# Side-chain requirements of a nanobody directed at YbeD

A protein surface made of strands and loops poses a mixed chemical problem: a binder must cover nonpolar side chains while replacing the water it strips from neighbouring charges and backbone groups. Here that surface belongs to YbeD, a proposed lipoate regulatory protein from Sandaracinus amylolyticus, and the binder is a nanobody (VHH).

Target sequence: MIRAGARYDHLMSNARPTLTYPLEWEYRVIGADEADLRSAIVTVMGSRAHSVAEPRRSREGRWISLHVVLIVHTEQERDDLHRELVAHPAVRLVM

Starting nanobody: QVQLQESGGGLVQPGGSLRLSCAASGTTLPIEFRGWYRQAPGKERELVASIDLNGNTTYAESVEGRFTISRDNVKNTLYLQMNSLKPEDTAMYYCRDFTSKSWGQGTQVTVSS

In silico complex, binder last:
Amino acid sequence: MIRAGARYDHLMSNARPTLTYPLEWEYRVIGADEADLRSAIVTVMGSRAHSVAEPRRSREGRWISLHVVLIVHTEQERDDLHRELVAHPAVRLVM
Amino acid sequence: QVQLQESGGGLVQPGGSLRLSCAASGTTLPIEFRGWYRQAPGKERELVASIDLNGNTTYAESVEGRFTISRDNVKNTLYLQMNSLKPEDTAMYYCRDFTSKSWGQGTQVTVSS
């Protein structure tokens, strides 16, 4: 089994694996407005290079999910970025 | 969809060098965010090196100082220069496009006396 593009929800399961850094990481950033979400991601990421994968919409179109991929260098960086994303007014949920 | 093709693998003695290439097609955009993974038998695929849009690079600790990732935006080709190869570097090496989450088919590197 190949583990590429780890996500935050993998760490919140019943088992918490030890991760080796640097590491490819994905945040699923969810909110109501695509433009506001993209602005939030740019703000939180700062000068960090990242990619935003093709967006996904909920069945009724109310929610937008943007998948943000980057390389994180430490657990602290990963957790800090999660916290900053969650705190942004445009963001409903980070997975 | 981005399509990735690796080449340059082979059999080499310890201490030798190889240069891997990964040509991309299905896009005219320059290399943005790509990297190399490797997978040895019985192990999980691991990140070896990455290069981002700004040219910033990241390396696994086990290869830092020996491997160099680079790119040619005109040819849309990613490279991995592998020096001072060790038996522990034996693996299938895969090209990864982080944005599209695409993988190449891999190229085998075998370091053996």

All structures, and every gain, loss or neutral effect described, are estimated by computation rather than measured. Numbering is sequential along each chain and follows no antibody scheme. Residues belong to the nanobody unless assigned to the target. Each mutant is built on and compared with the current lead, initially the starting nanobody.

## The aromatic contacts and the CDR2 edge

Glu32Ser + Phe33Leu + Phe98Pro ranks worse than the starting nanobody and has no reliable predicted pose. Originally, Phe33 in CDR1 rests against target His50, Leu70 and Ile71, Phe98 in CDR3 covers target Glu24 and Ile71, and Glu32 has no steady partner. Removing both rings probably leaves nonpolar surface uncovered.

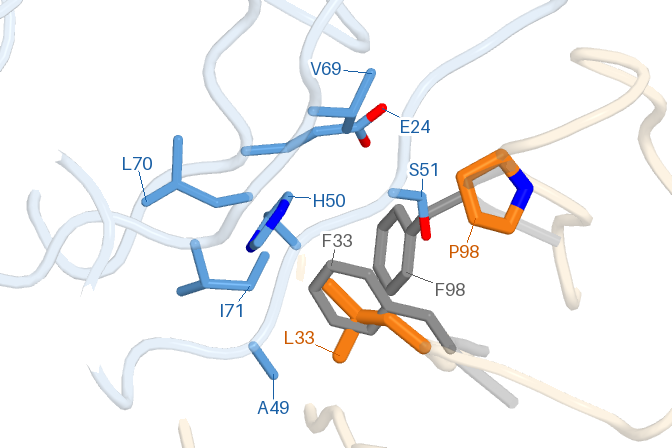
Phe33Leu and Phe98Pro are overlaid on the earlier pose near target Glu24, His50 and Ile71, with old side chains gray, new ones orange and target residues blue. Only one of the repeated predictions is pictured each time, with dashes for its possible hydrogen bonds; some don't hold up in repeat predictions, and the text doesn't count them.

Thr58Gln ranks better and becomes the current lead. Threonine at this CDR2 position touches target Pro22 and Ile71 and hydrogen-bonds to target His73; glutamine keeps the bond and lies against the histidine instead. The pose shifts, extending Phe33 onto target Ala49, Ser51 and Val69 while Ser50 and Thr99 lose packing. The fuller seating of the ring may account for the gain.

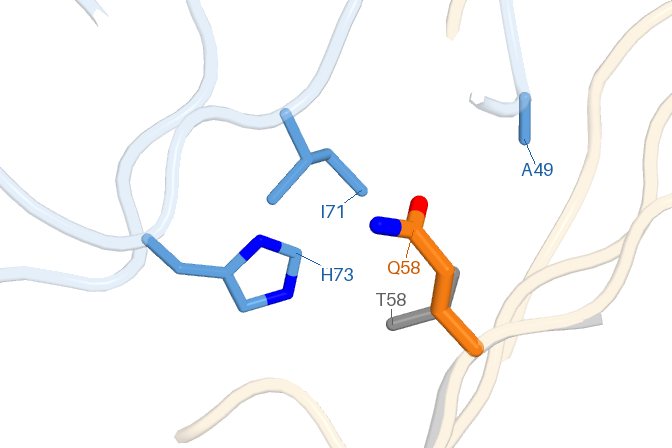
Thr58Gln is shown in the new pose with target Ala49, Ile71 and His73.

Phe33Val + Phe98Tyr + Thr99Phe + Lys101Ile is far inferior by the score and cannot be placed with confidence. Valine is probably too short to span the Phe33 patch. The side chains that hydrogen-bond to target Ser51 (Thr99) and pair with target Glu26 (Lys101) also disappear.

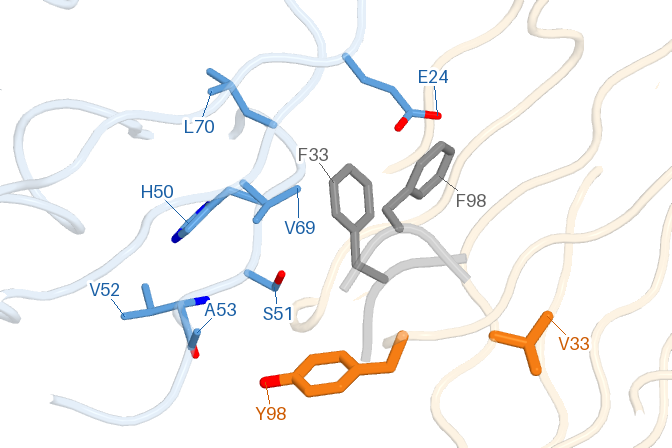
Phe33Val and Phe98Tyr are overlaid near target Glu24, His50 and Val69.

Phe33His + Ser50Tyr + Asp52Gln + Thr99His ranks far worse, with no dependable pose. Histidine makes position 33 more polar, and tyrosine adds bulk where Ser50 only grazes target Ala49 and Ile71. Replacing Asp52 may also disturb its hydrogen bond to the backbone of target His50.

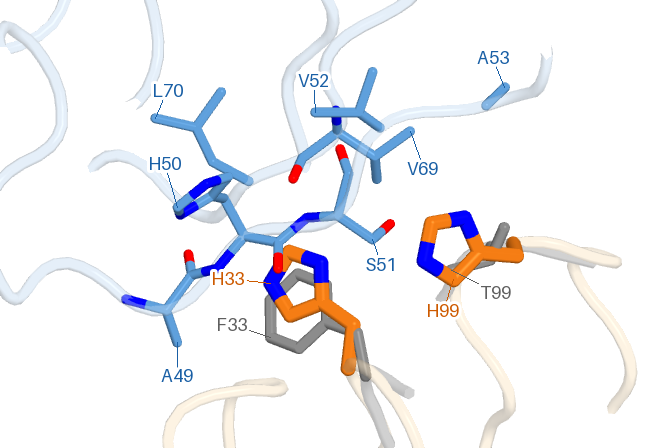
Phe33His and Thr99His are overlaid beside target His50, Ser51 and Val69.

## CDR3 and the target strands

Phe98Ile ranks worse than the current lead. Isoleucine retains the contact with target Glu24 but not with target Ile71, and Gln58 loses its hydrogen bond to target His73. In this background, the longer aromatic side chain appears useful for bridging the two strand residues.

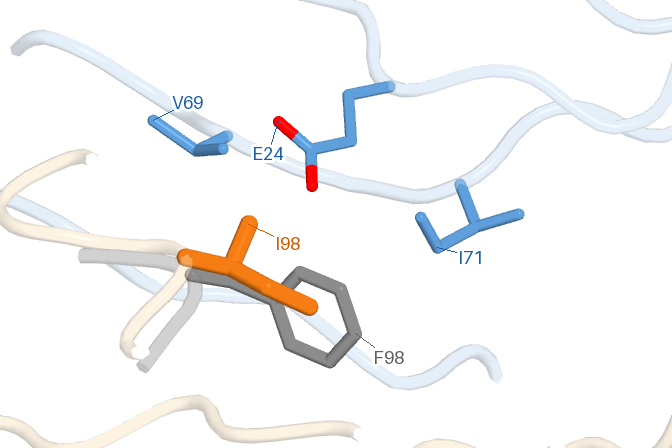
Phe98Ile is shown with target Glu24, Val69 and Ile71.

Arg96Lys + Phe98Gln + Thr99Asp is greatly inferior by the score, and its placement is uncertain. In the lead, Arg96 forms a salt bridge with target Glu24. Lysine keeps the charge but lacks arginine's planar array of hydrogen-bond donors, while the other substitutions put polarity and negative charge into a loop facing that acidic residue.

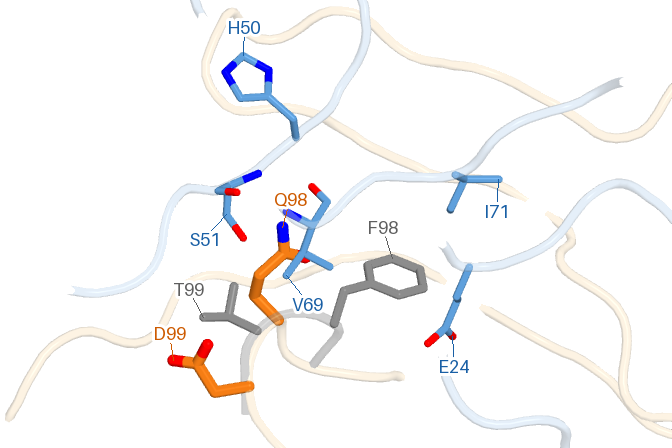
Phe98Gln and Thr99Asp are overlaid near target Glu24, Ser51 and Ile71.

Glu32Gln + Phe33Asn + Phe98Leu + Lys101Arg ranks far worse and yields no trustworthy pose. Glu32 only skims target Ser51, and arginine preserves the charge facing target Glu26. Loss of the rings around target Ile71 is therefore the likelier cause, although it is not isolated.

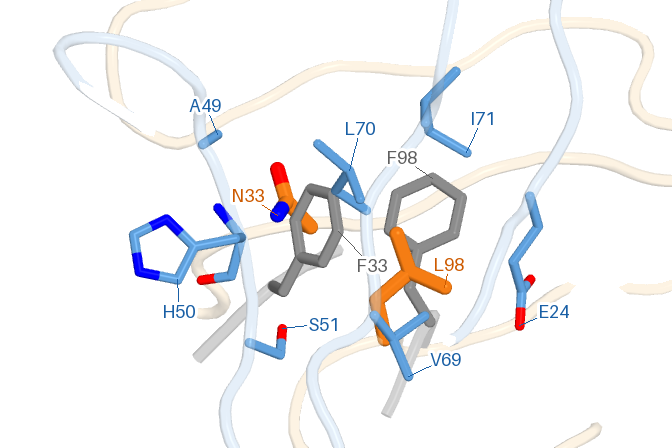
Phe33Asn and Phe98Leu appear with target Glu24, His50 and Ile71.

Ser50Ile + Asn56Gln + Arg96His + Phe98Asn also ranks far worse, with its orientation unresolved. Histidine, short and mostly neutral, is unlikely to sustain the salt bridge to target Glu24. Lengthening Asn56 could additionally misalign its hydrogen bond to the backbone of target Ser47.

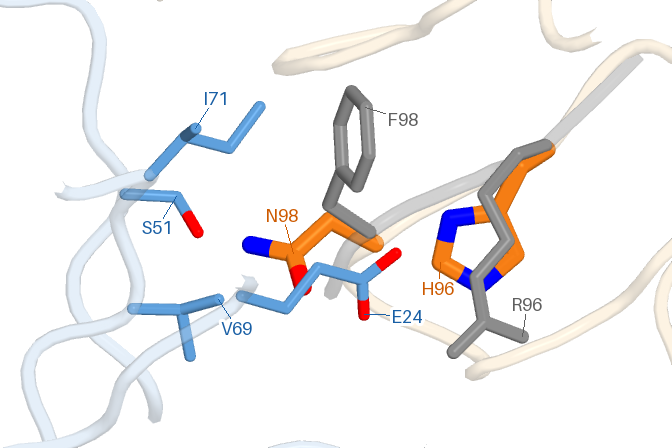
Arg96His and Phe98Asn are overlaid beside target Glu24, Val69 and Ile71.

Phe33Tyr + Ser50Arg + Phe98Leu is much inferior by the score and lacks a credible pose. Tyrosine keeps the ring at 33, but its hydroxyl, like the arginine introduced near target Ala49 and Ile71, may be costly to bury. Aromaticity at 33 does not suffice in this combination.

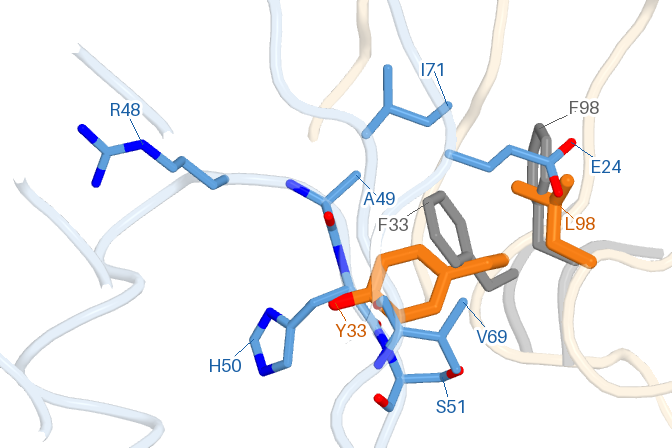
Phe33Tyr and Phe98Leu are overlaid near target Glu24, Ala49 and Ile71.

With Phe33Leu + Phe98Ile + Lys101Gly, the design ranks far worse and cannot be reliably positioned. Both aromatic sites stay hydrophobic, which suggests that shape matters too. However, glycine simultaneously removes the charge that pairs with target Glu26.

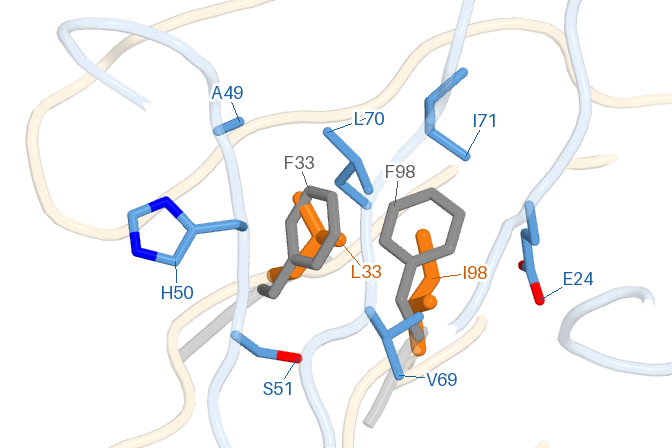
Phe33Leu and Phe98Ile are shown with target Glu24, Leu70 and Ile71.

## The target loop and the CDRs around it

Asn56Val + Arg96Lys + Thr99Pro ranks far worse, leaving no convincing pose. Valine cannot reproduce an amide's hydrogen bond to the backbone of target Ser47, and proline lacks the hydroxyl that Thr99 offers target Ser51. The salt bridge to target Glu24 may suffer as well.

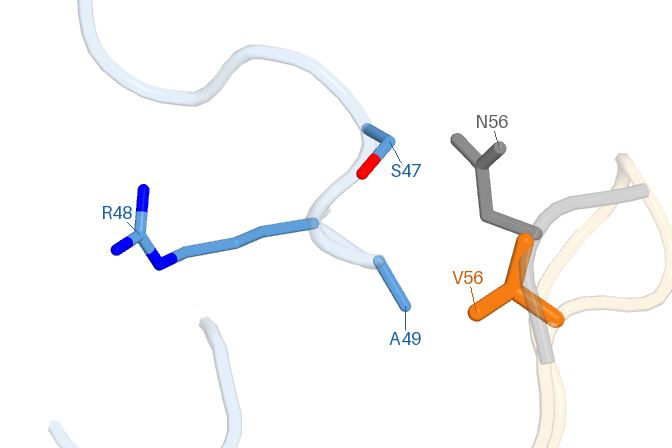
Asn56Val is shown beside target Ser47, Arg48 and Ala49.

Leu29Glu + Glu32Pro + Asn56Lys is superior by the score, and all three substitutions are carried forward. Lys56 still lies along target Ser47 and Ala49, but its backbone hydrogen bond is now to target Gly46, plausibly through its longer reach. Framework Tyr37 gains contact with target Ile2. Positions 29 and 32 engage the target little or not at all, yet proline could stiffen CDR1, so the credit cannot be assigned.

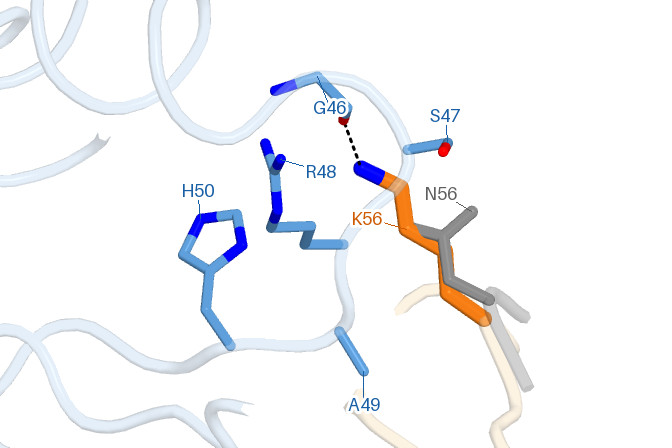
Asn56Lys appears alongside target Gly46, Ser47 and Ala49.

Thr99Ile ranks far worse than this new lead. Whereas threonine now only brushes target Ser51, isoleucine sits against target Ser51 and Val69. Elsewhere, Phe33 loses target Ala49, and Asp52 and Lys56 lose their bonds to the backbone of target His50 and Gly46. In this background, the local packing gain seems to come at the expense of the hold on the loop.

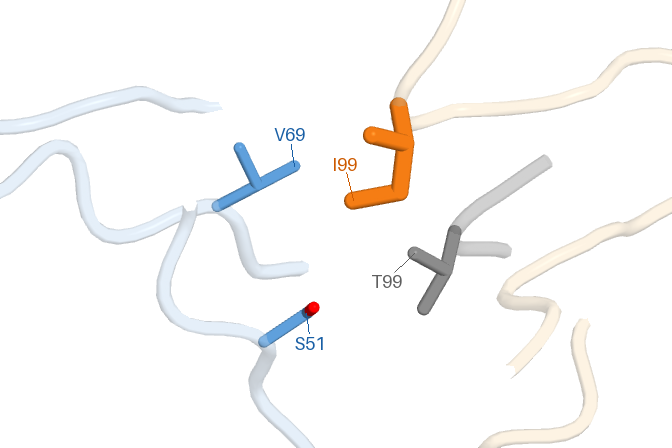
Thr99Ile is shown with target Ser51 and Val69.

Phe33Thr + Asp52Leu + Arg96Asn is far inferior by the score, and no pose is well supported. It removes the broadly packed ring, the carboxylate at the backbone of target His50 and the counter-charge to target Glu24. Any of these losses could contribute.

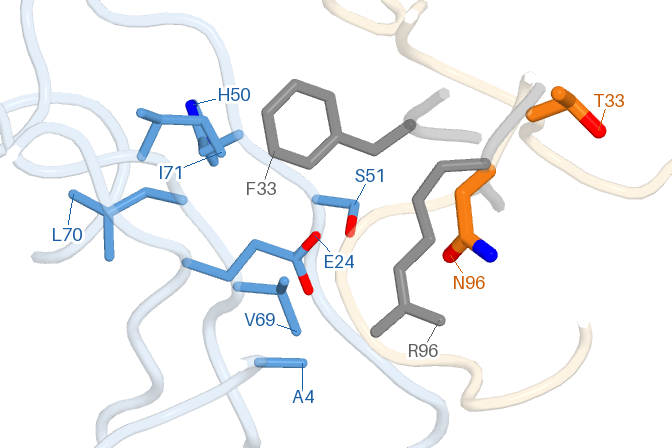
Phe33Thr and Arg96Asn are overlaid near target Glu24, His50 and Leu70.

Phe33Met + Asp52Tyr + Phe98Tyr likewise ranks far worse, without a secure placement. Flexible methionine may imitate a flat ring poorly, and tyrosine may be too large for the site of Asp52 beside target Ala49.

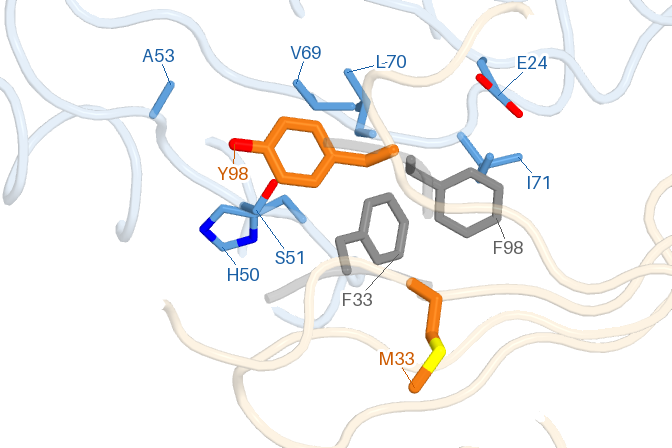
Phe33Met and Phe98Tyr are overlaid beside target Glu24, His50 and Ile71.

Phe98Ile, now made in the lead containing Lys56, ranks worse again. Contact with target Glu24 persists and that with target Ile71 is lost. No other contact changes this time, which strengthens the inference that the ring's reach is useful in these leads.

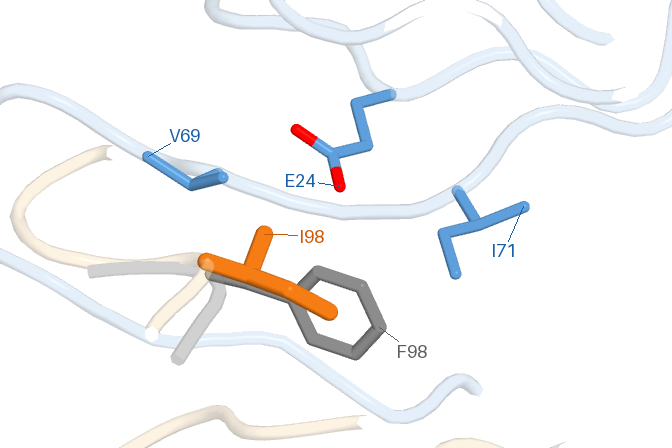
Phe98Ile appears next to target Glu24, Val69 and Ile71.

Lys56Asn + Tyr59His + Thr99Ile ranks better and is adopted as the current lead. Asn56 stays against target Ser47 and Ala49 without the bond to target Gly46, and Ile99 reaches target Val69. Lys101 gains a salt bridge to target Glu24, Tyr37 leaves target Ile2, and position 59 has no steady partner before or after. Since Thr99Ile alone is strongly unfavorable, its effect appears to depend on position 56, position 59 or both.

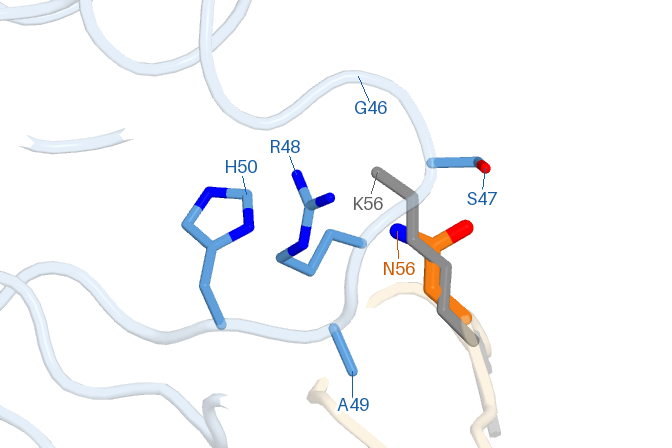
Lys56Asn is shown with target Gly46, Ser47 and Ala49.

Arg34Phe + Asn56Lys + Gln58Asp + Phe98Ile is superior by the score and is retained. Lys56 recovers the backbone bond to target Gly46 and adds packing against target Arg48, while Ile99 extends to target Ser51. Asp58 keeps glutamine's packing and hydrogen bond with target His73, a suitable donor for a carboxylate, but not the bond that Gln58 by now makes to the backbone of target Ala49. Neither residue at 34 steadily touches the target.

Against these gains, positions 33 and 98 both lose target Ile71, and Lys101 loses its salt bridges to target Glu24 and Glu26. The contacts alone do not explain the improvement. Ile98 may be merely tolerated here, and Lys56 can evidently coexist with Ile99.

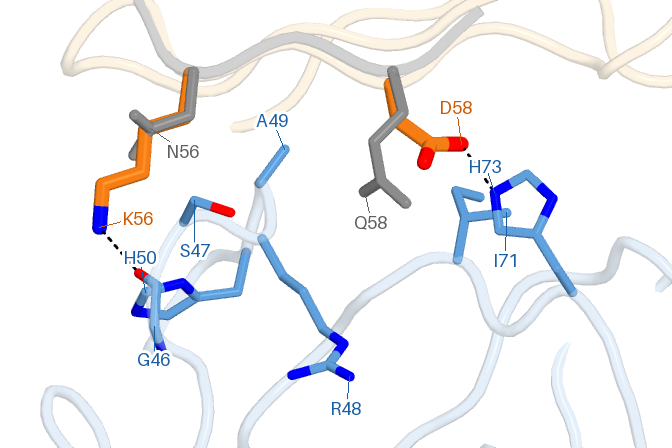
Asn56Lys and Gln58Asp appear with target Gly46, Arg48, Ala49 and His73.

## The interface as a whole

This last mutant is the best design overall. It ranks far better than the starting nanobody, and its interface is predicted with confidence. Its net substitutions are Leu29Glu + Glu32Pro + Arg34Phe + Asn56Lys + Thr58Asp + Tyr59His + Phe98Ile + Thr99Ile.

Final nanobody: QVQLQESGGGLVQPGGSLRLSCAASGTTEPIPFFGWYRQAPGKERELVASIDLNGKTDHAESVEGRFTISRDNVKNTLYLQMNSLKPEDTAMYYCRDIISKSWGQGTQVTVSS

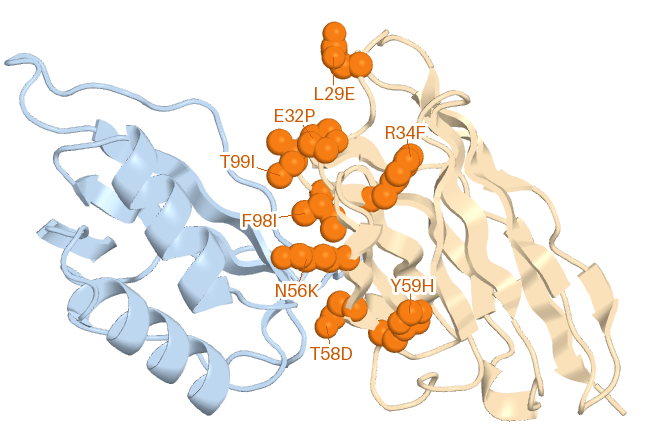
The whole complex shows the target in pale blue and the nanobody in pale orange, with side chains that differ from the start as orange spheres.

The predictions favor a flat, nonpolar ring at 33, where phenylalanine spans target Ala49, His50, Ser51, Val69 and Leu70. Around it, they favor a short hydrogen-bond acceptor, Asp52, at the backbone of target His50, and the positive charge of Arg96 opposite target Glu24. Every mutant replacing one of these three ranks worse, although none tests the replacement alone. The framework adds a hydrogen bond from Tyr37 to target Glu24 and nonpolar cover from Leu47 over target Pro22 and Ile71.

At the edges, the favored side chains are polar: glutamine or aspartate at 58 for target His73, and lysine or asparagine at 56 along the target loop. Positions 98 and 99 accept hydrophobic residues, but isoleucine at either ranks better only in company with other substitutions. The predictions argue against stripping out both aromatic contacts, crowding positions 50 and 52, or adding local packing at the cost of hydrogen bonds to the target backbone.